# Fitting a minibinder to a DUF2867 protein

The binder covers an exposed strand edge, a neighbouring helical face and a hydrophobic pocket on its target, a DUF2867 domain-containing protein from Actinomycetota. The 63-residue binder pairs its second strand with that edge and lays two helices and a tail over the rest.

Target: MLLDEAMPRWDKREIHRIATDAPVEELFRAIEELTWSEVPVFKALMKVRGLGRDGLSGDDPLLGWFTSYGFELVDRTDEEMLIVRVERTRRGASHPGPQTVETFRADSDPGHVKIAFNFRSVDGYLTTETRVCSTDARSRRVFAAYWVGIRVGSAVIRRVWLRAIRARAQRAPMRRP

Starting binder: KDKYIFYDKDDDDDYYAQFENNDDYSEEDSIELLLEFIEKYGLKKVLKSIFSFLFFSSPPFFD

Backbone model:
Amino acid sequence: MLLDEAMPRWDKREIHRIATDAPVEELFRAIEELTWSEVPVFKALMKVRGLGRDGLSGDDPLLGWFTSYGFELVDRTDEEMLIVRVERTRRGASHPGPQTVETFRADSDPGHVKIAFNFRSVDGYLTTETRVCSTDARSRRVFAAYWVGIRVGSAVIRRVWLRAIRARAQRAPMRRP
Amino acid sequence: KDKYIFYDKDDDDDYYAQFENNDDYSEEDSIELLLEFIEKYGLKKVLKSIFSFLFFSSPPFFD
């Protein structure tokens, strides 16, 4: 699993899955093409935050928004997509450069929160796992407090996201070679 | 290490969620820390910070 290669040890993780009979090719195409209009609850939450006030169009790809905010799709196999981000937690922390699985795994610079998540199609489920690891004790303490609130919101957001991916993959045109 | 399971078996989705801690902070420790942050910085500021992280925004700096 690419996620194990990127972050074998972690502070916190969350695993979400939804049942689907859609082929993995259609699920991954749906993940890449999913638009904000297909996730109206998620779009509404972004507007409350103020992140969408400057032209978040319903036709815009949702995944494109993540990459514009420093998330990187760093690896893909036939069954897994791996997306990572390194966040600075204080002003003196080093600035992360472009990520690979190897640079992401090796990053231990103080003042970072490392976030890695995947999408995997396995055993009739679409699964997404997120792992978080802080690089110093202060950052870890702050994140431990936030985790209490994150669990509730993340369950709602991830359920909506996975349902939208499944719905799009089920409606994909027949394009068999 | 603590495990928290959230699932909805009665939903047609067959949706399942699992949350795990692998650090030294128990659920009770995390709740106490959250309450301390709310007392120190105020509920509004702490909620804004949590929302920022939920949407993969930068985590807030507590200076």

All structures and outcomes here are computed predictions, with nothing measured in a lab. Each design is made from, and compared with, the best so far, called the parent. Mutated residues belong to the binder, and the partners they touch belong to the target.

## N22D and I50V

Q: Loop residue N22 hydrogen-bonds to the backbones of W10 and D11, while I50 in helix 2 touches Y146 and G149. What do N22D and I50V do?

A: Predicted binding is far weaker, with no reliable pose. A new negative charge near target D11 may be responsible, but neither mutation is tested alone.

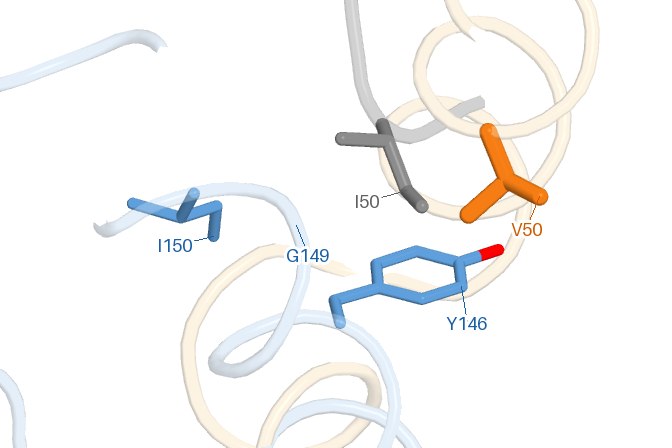
I50V by target Y146, G149 and I150, with the old side chain gray, the new orange and the target blue. Each close-up shows one of several predicted models, with close polar atoms joined by dashes; the text follows the consensus of the predictions, so the two can differ.

## N21Q and D23E

Q: N21 in strand 2 hydrogen-bonds to K12 and W147, and loop residue D23 forms a salt bridge with K12. What if both lengthen?

A: The design is predicted to bind much worse and cannot be placed confidently. Longer side chains may overshoot their partners.

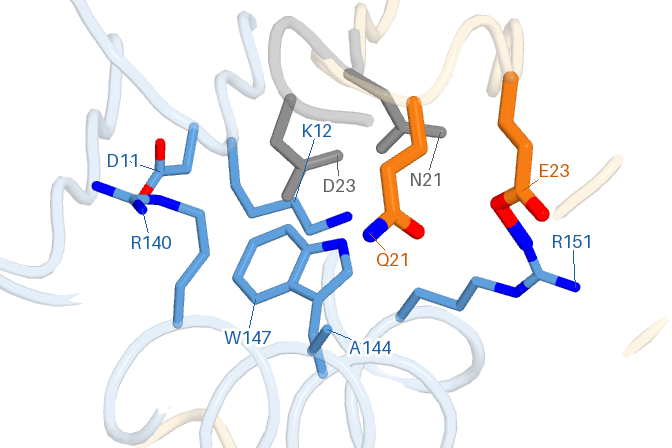
N21Q and D23E near target D11, K12 and W147.

## L54G and F61D

Q: L54 in helix 2 nestles against I150, G153, S154 and I157, and tail residue F61 touches T89. How do glycine and aspartate fare?

A: Predicted binding is about unchanged, and the parent stays. Both positions lose steady contact, so neither side chain seems essential in this parent.

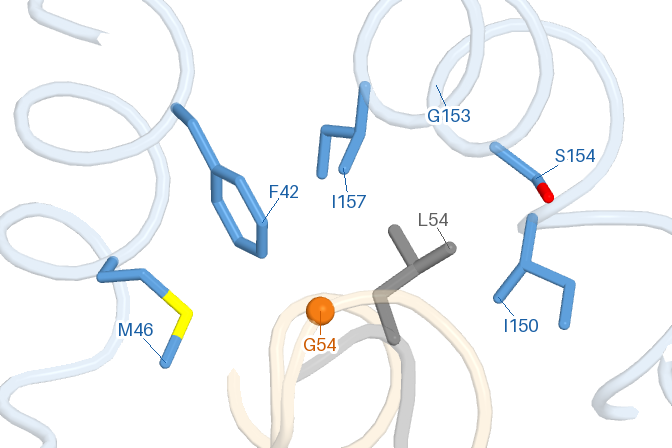
L54G beside target I150, G153, S154 and I157.

## L33A and I50L

Q: L33 in helix 1 rests on R141 and A145, and I50 on Y146 and G149. What follows from L33A with I50L?

A: The design is predicted to bind about as well and is not kept. Binder A33 loses A145 while L50 adds I150, perhaps an even trade.

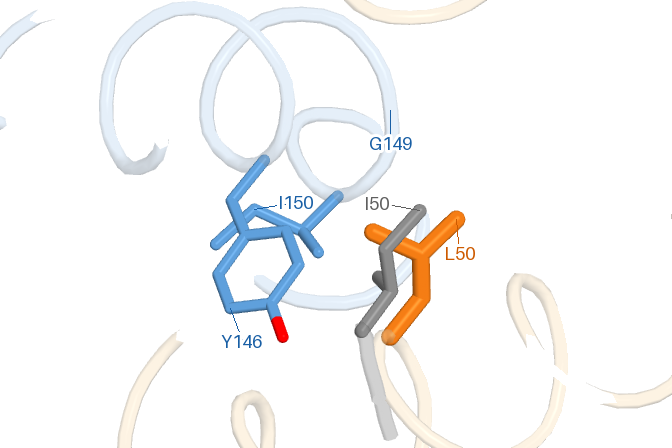
I50L against target Y146, G149 and I150.

## F19I and E20L

Q: In strand 2, F19 lies against E14, H16, W147 and R151, while E20 touches W10 and pairs with R13. What if both become aliphatic?

A: Predicted binding is much weaker. No dependable pose emerges, plausibly because an aromatic ring and a salt bridge disappear together.

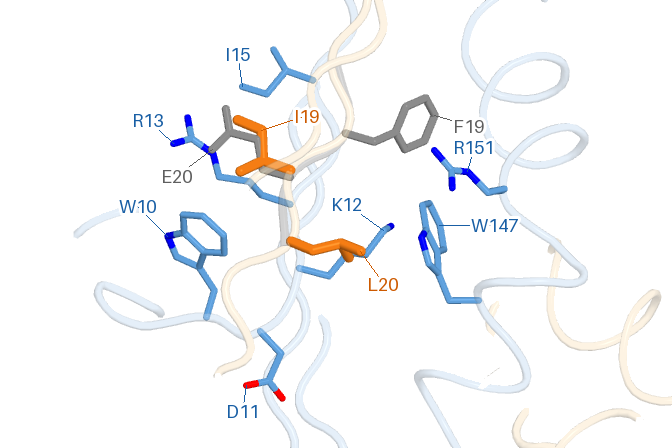
F19I and E20L near target W10, R13, W147 and R151.

## Q18N, N22Y and I50F

Q: Q18 and N22 make backbone hydrogen bonds with I15 and D11, and I50 meets Y146 and G149. What does shortening the first and making the others aromatic do?

A: This design is predicted to bind far worse. Its placement is too uncertain for contacts to explain why.

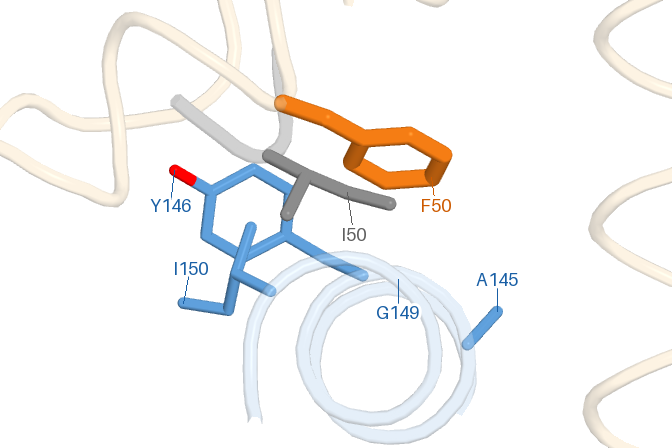
I50F beside target A145, Y146, G149 and I150.

## F56G and S57T

Q: Just past helix 2, F56 sits among F66, F71, F117 and R158, while S57 only grazes the target. How do glycine and threonine compare?

A: Predicted binding is stronger, and this becomes the parent. Binder G56 keeps its backbone bond to R85, and T57 reaches W65 and Y69. Glycine's flexibility may let the loop settle differently, though the two effects cannot be separated.

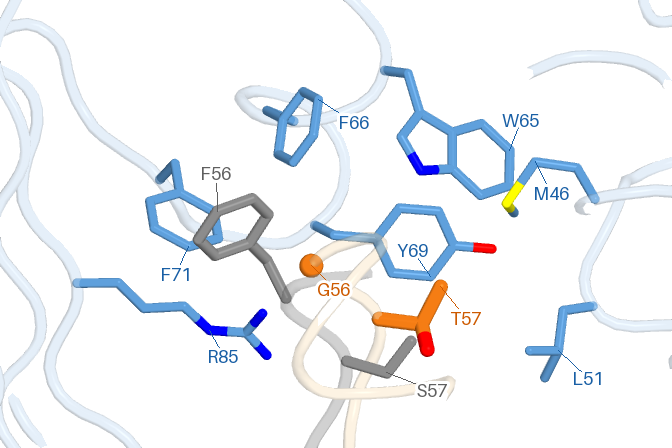
F56G and S57T among target W65, F66, Y69, F71 and R85.

## E20D, D23M and F51Y

Q: E20 and D23 form salt bridges with R13 and K12, and F51 in helix 2 touches L51. What happens when all three change?

A: Predicted binding is far weaker. Binder D20 keeps its bridge, M23 loses both its bridge and its backbone bond to D11, and Y51 hydrogen-bonds to the backbones of L45 and M46. The pose shifts, suggesting these contacts fit the parent's arrangement poorly.

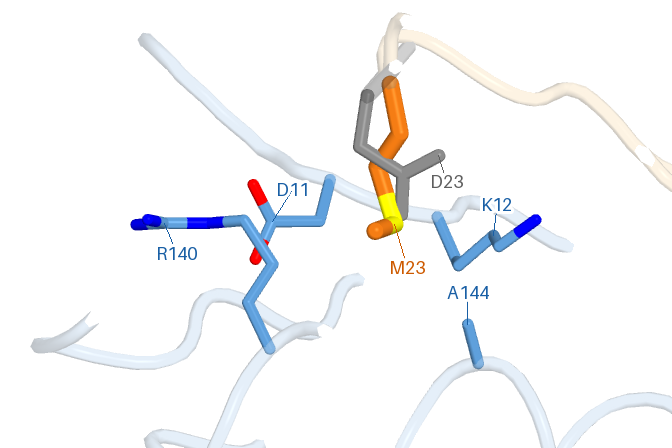
D23M near target D11, K12, R140 and A144.

## F55M and F61I

Q: F55 in helix 2 contacts F42, L45, M46 and I157, and F61 lies along R88, T89 and R90. What if both rings go?

A: The prediction hardly moves, so the parent stays. Binder M55 touches F42, M46 and L51, while I61 only brushes T89. Flexible, nonpolar methionine seems an adequate filler for this pocket.

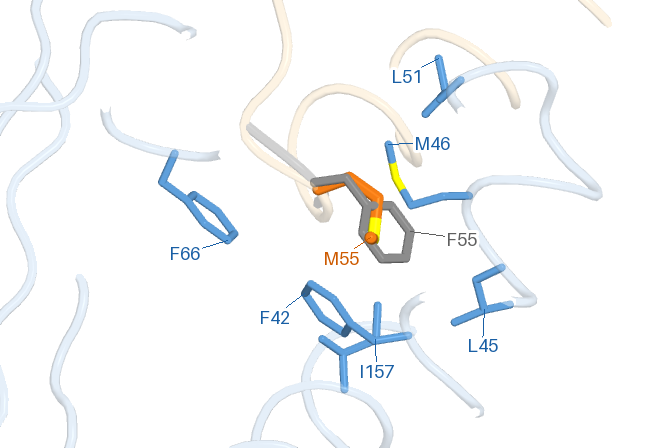
F55M among target F42, L45, M46 and L51.

## Y7F and L54F

Q: Y7 in strand 1 has no steady partner, and L54 sits on the target helix from I150 to I157. What does phenylalanine at both do?

A: The design is predicted to bind worse. Binder F54 loses G153 and I157, and neighbouring F55 loses its backbone bond to W65. The ring may be too bulky to sit flush.

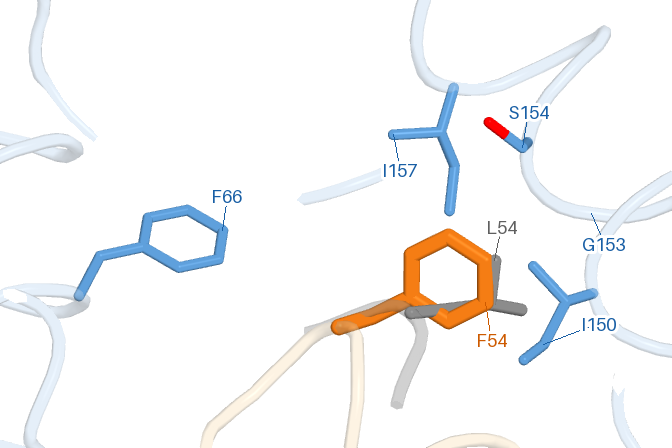
L54F beside target I150, G153, S154 and I157.

## E27F and L54I

Q: E27 in helix 1 forms a salt bridge with R151, and L54 touches I150, G153, S154 and I157. How does E27F with L54I fare?

A: Predicted binding is weaker. Binder F27 leans on V148 and R151 without a salt bridge, I54 retains only I150, and the backbone bond to target W65 is lost. Either mutation could contribute.

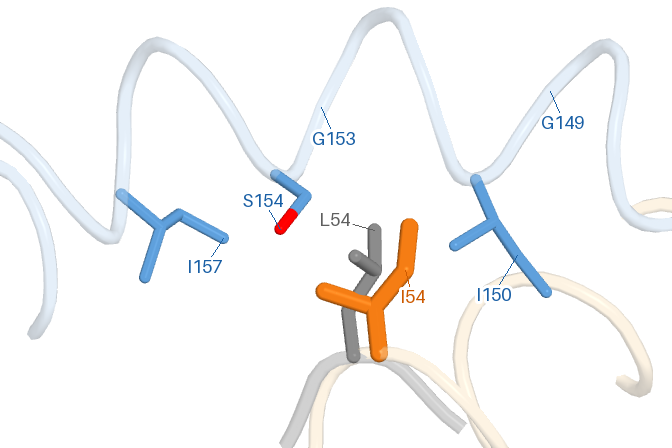
L54I near target I150, G153, S154 and I157.

## E20D and S52V

Q: E20 engages W10 and R13, while S52 in helix 2 skims L51. What comes of E20D with S52V?

A: The binder is predicted to bind much worse. Its D20 keeps the same partners and V52 has none, but the pose shifts and contacts with target M46 and W65 are lost. The shorter acid may tug the binder out of position.

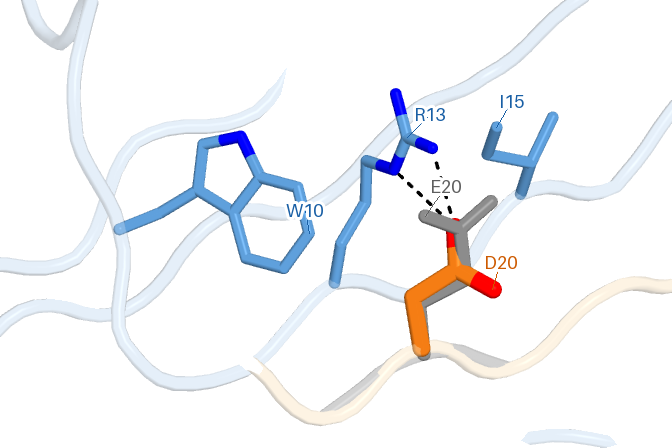
E20D beside target W10, R13 and I15.

## Y15I, E27D and L34N

Q: Y15 in strand 2 hydrogen-bonds to H16 and A155, E27 pairs with R151, and L34 in helix 1 covers A145 and V148. What do these three mutations do?

A: Predicted binding is far weaker. Binder I15 loses both hydrogen bonds, D27 keeps the bridge, and N34 bonds to A145's backbone but leaves V148. Removing the hydroxyl and putting an amide on a nonpolar patch probably both cost something.

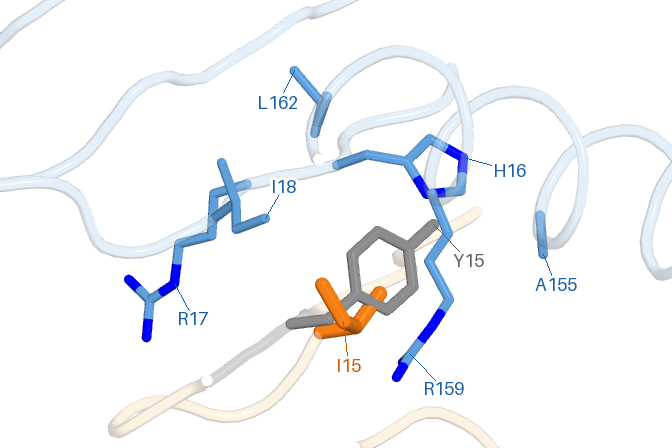
Y15I among target H16, I18, A155 and R159.

## F19I and I31R

Q: F19 touches E14, H16, W147, R151 and A155, and I31 in helix 1 rests on V148. What about isoleucine and arginine?

A: This pair is predicted to bind worse. Binder I19 no longer reaches H16 or A155, and R31 sits near the positive R151. Poorer packing and repulsion are both plausible causes.

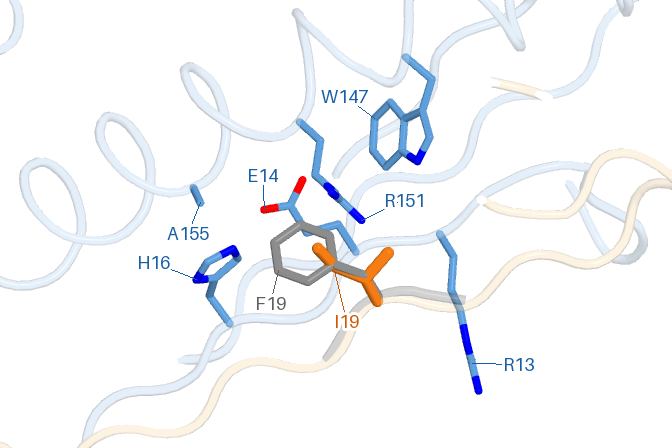
F19I among target E14, H16, W147 and R151.

## Y7E and D14P

Q: Y7 makes no lasting contact, and loop residue D14 only brushes R17, I18 and A19. What do glutamate and proline change?

A: Predicted binding stays level, and the parent remains. Binder E7 has no partner and P14 grazes I18, suggesting tolerant, peripheral positions.

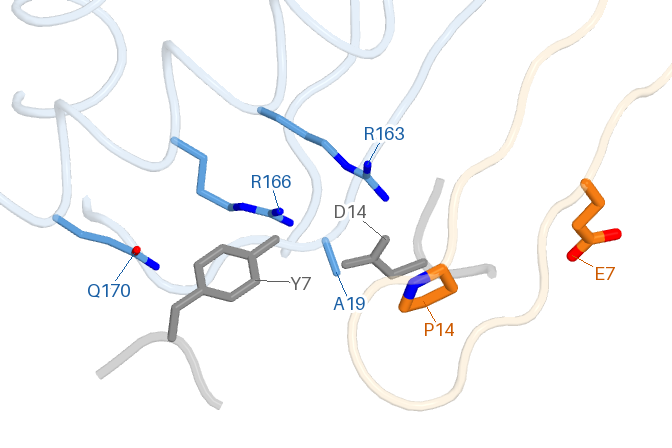
D14P and Y7E with target A19, R163 and R166.

## Y4F and E27Q

Q: Y4 in strand 1 lacks a steady partner, and E27 pairs with R151. What if they lose a hydroxyl and a charge, respectively?

A: The design is predicted to bind similarly and is not kept. Binder F4 and Q27 each only skim R151, so that salt bridge appears dispensable.

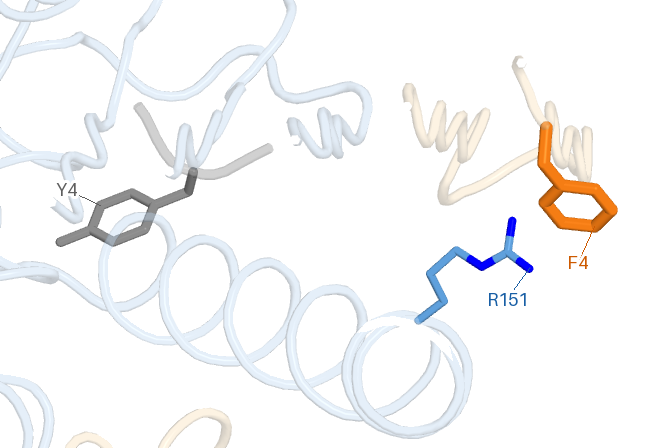
Y4F near target R151, with the old binder laid onto the new pose.

## L54I, F55M and P60E

Q: L54 lies on the helix from I150 to I157, F55 contacts F42, L45, M46 and I157, and tail residue P60 has no steady partner. How does this combination fare?

A: It is predicted to bind better and becomes the parent. Binder I54 touches I150, G153 and I157, M55 touches M46, and E60 makes a backbone hydrogen bond to Y146, while F61 gains V113 and V142. Removing proline may free the tail to settle, but no design isolates that.

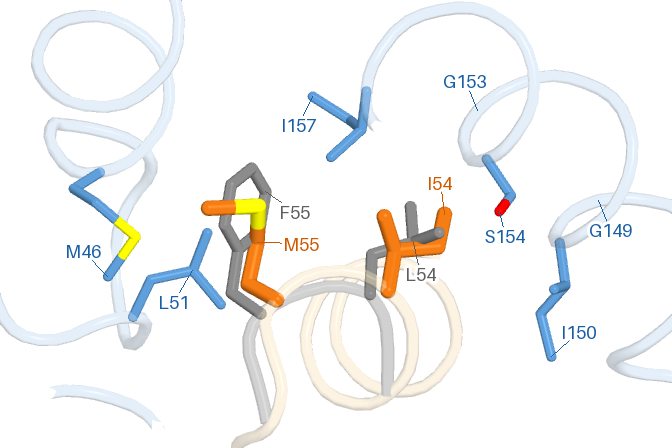
F55M and L54I near target M46, I150, G153 and I157.

## F6M and E27K

Q: F6 in strand 1 grazes A155, and E27 still pairs with R151. What do methionine and lysine do?

A: Predicted binding is much weaker. Binder M6 has no steady contact, and K27 puts a positive charge beside R151. Since neutral glutamine is tolerated, repulsion is a likelier cause than the missing bridge, though F6M may contribute.

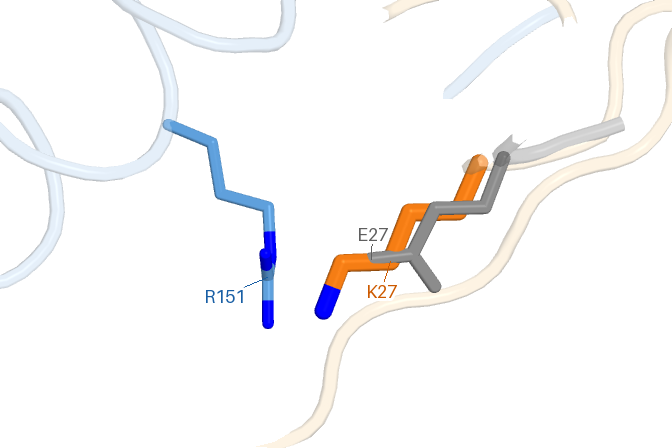
E27K beside target R151.

## N21S and S58D

Q: N21 hydrogen-bonds to K12, and tail residue S58 to R85 and E87. What follows from N21S with S58D?

A: Predicted binding is stronger, and both mutations are kept. Binder S21 retains the K12 bond, and D58 forms a salt bridge with R85. That attraction may outweigh repulsion from target E87, although either mutation could supply the gain.

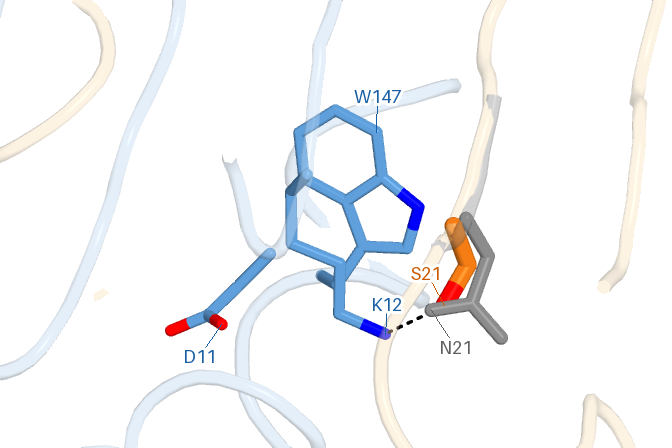
N21S near target D11, K12 and W147.

## What this target wants

The best design carries N21S, L54I, F55M, F56G, S57T, S58D and P60E, and is predicted to bind far better than the start.

Final binder: KDKYIFYDKDDDDDYYAQFESNDDYSEEDSIELLLEFIEKYGLKKVLKSIFSFIMGTDPEFFD

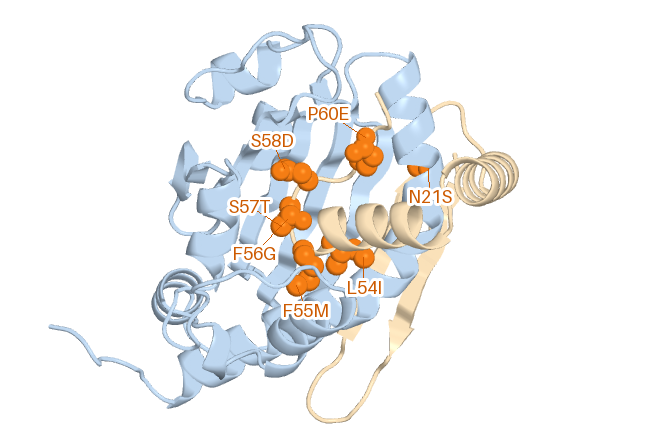
The final complex, with the target pale blue, the binder pale orange and the mutated side chains as orange spheres.

Along the target's strand edge, the predictions favor backbone pairing supported by the binder's aromatic Y15 and F19, small polar residues at 21 and 22, and acidic E20 and D23 facing target R13 and K12. On the helical face and pocket, they favor nonpolar side chains at binder positions 31, 34, 50 and 55, with an aliphatic one at 54. In the tail, they favor G56, T57 against target W65 and Y69, an acid at 58 facing target R85, and glutamate in place of proline at 60.

The predictions disfavor positive charge near target R151, a ring at binder position 54, and the tested replacements of binder Y15, F19, E20, N22 and D23. Several designs with weaker predicted binding also lose the backbone bond from binder position 55 to target W65. Because every design combines mutations, these single-position preferences remain inferences.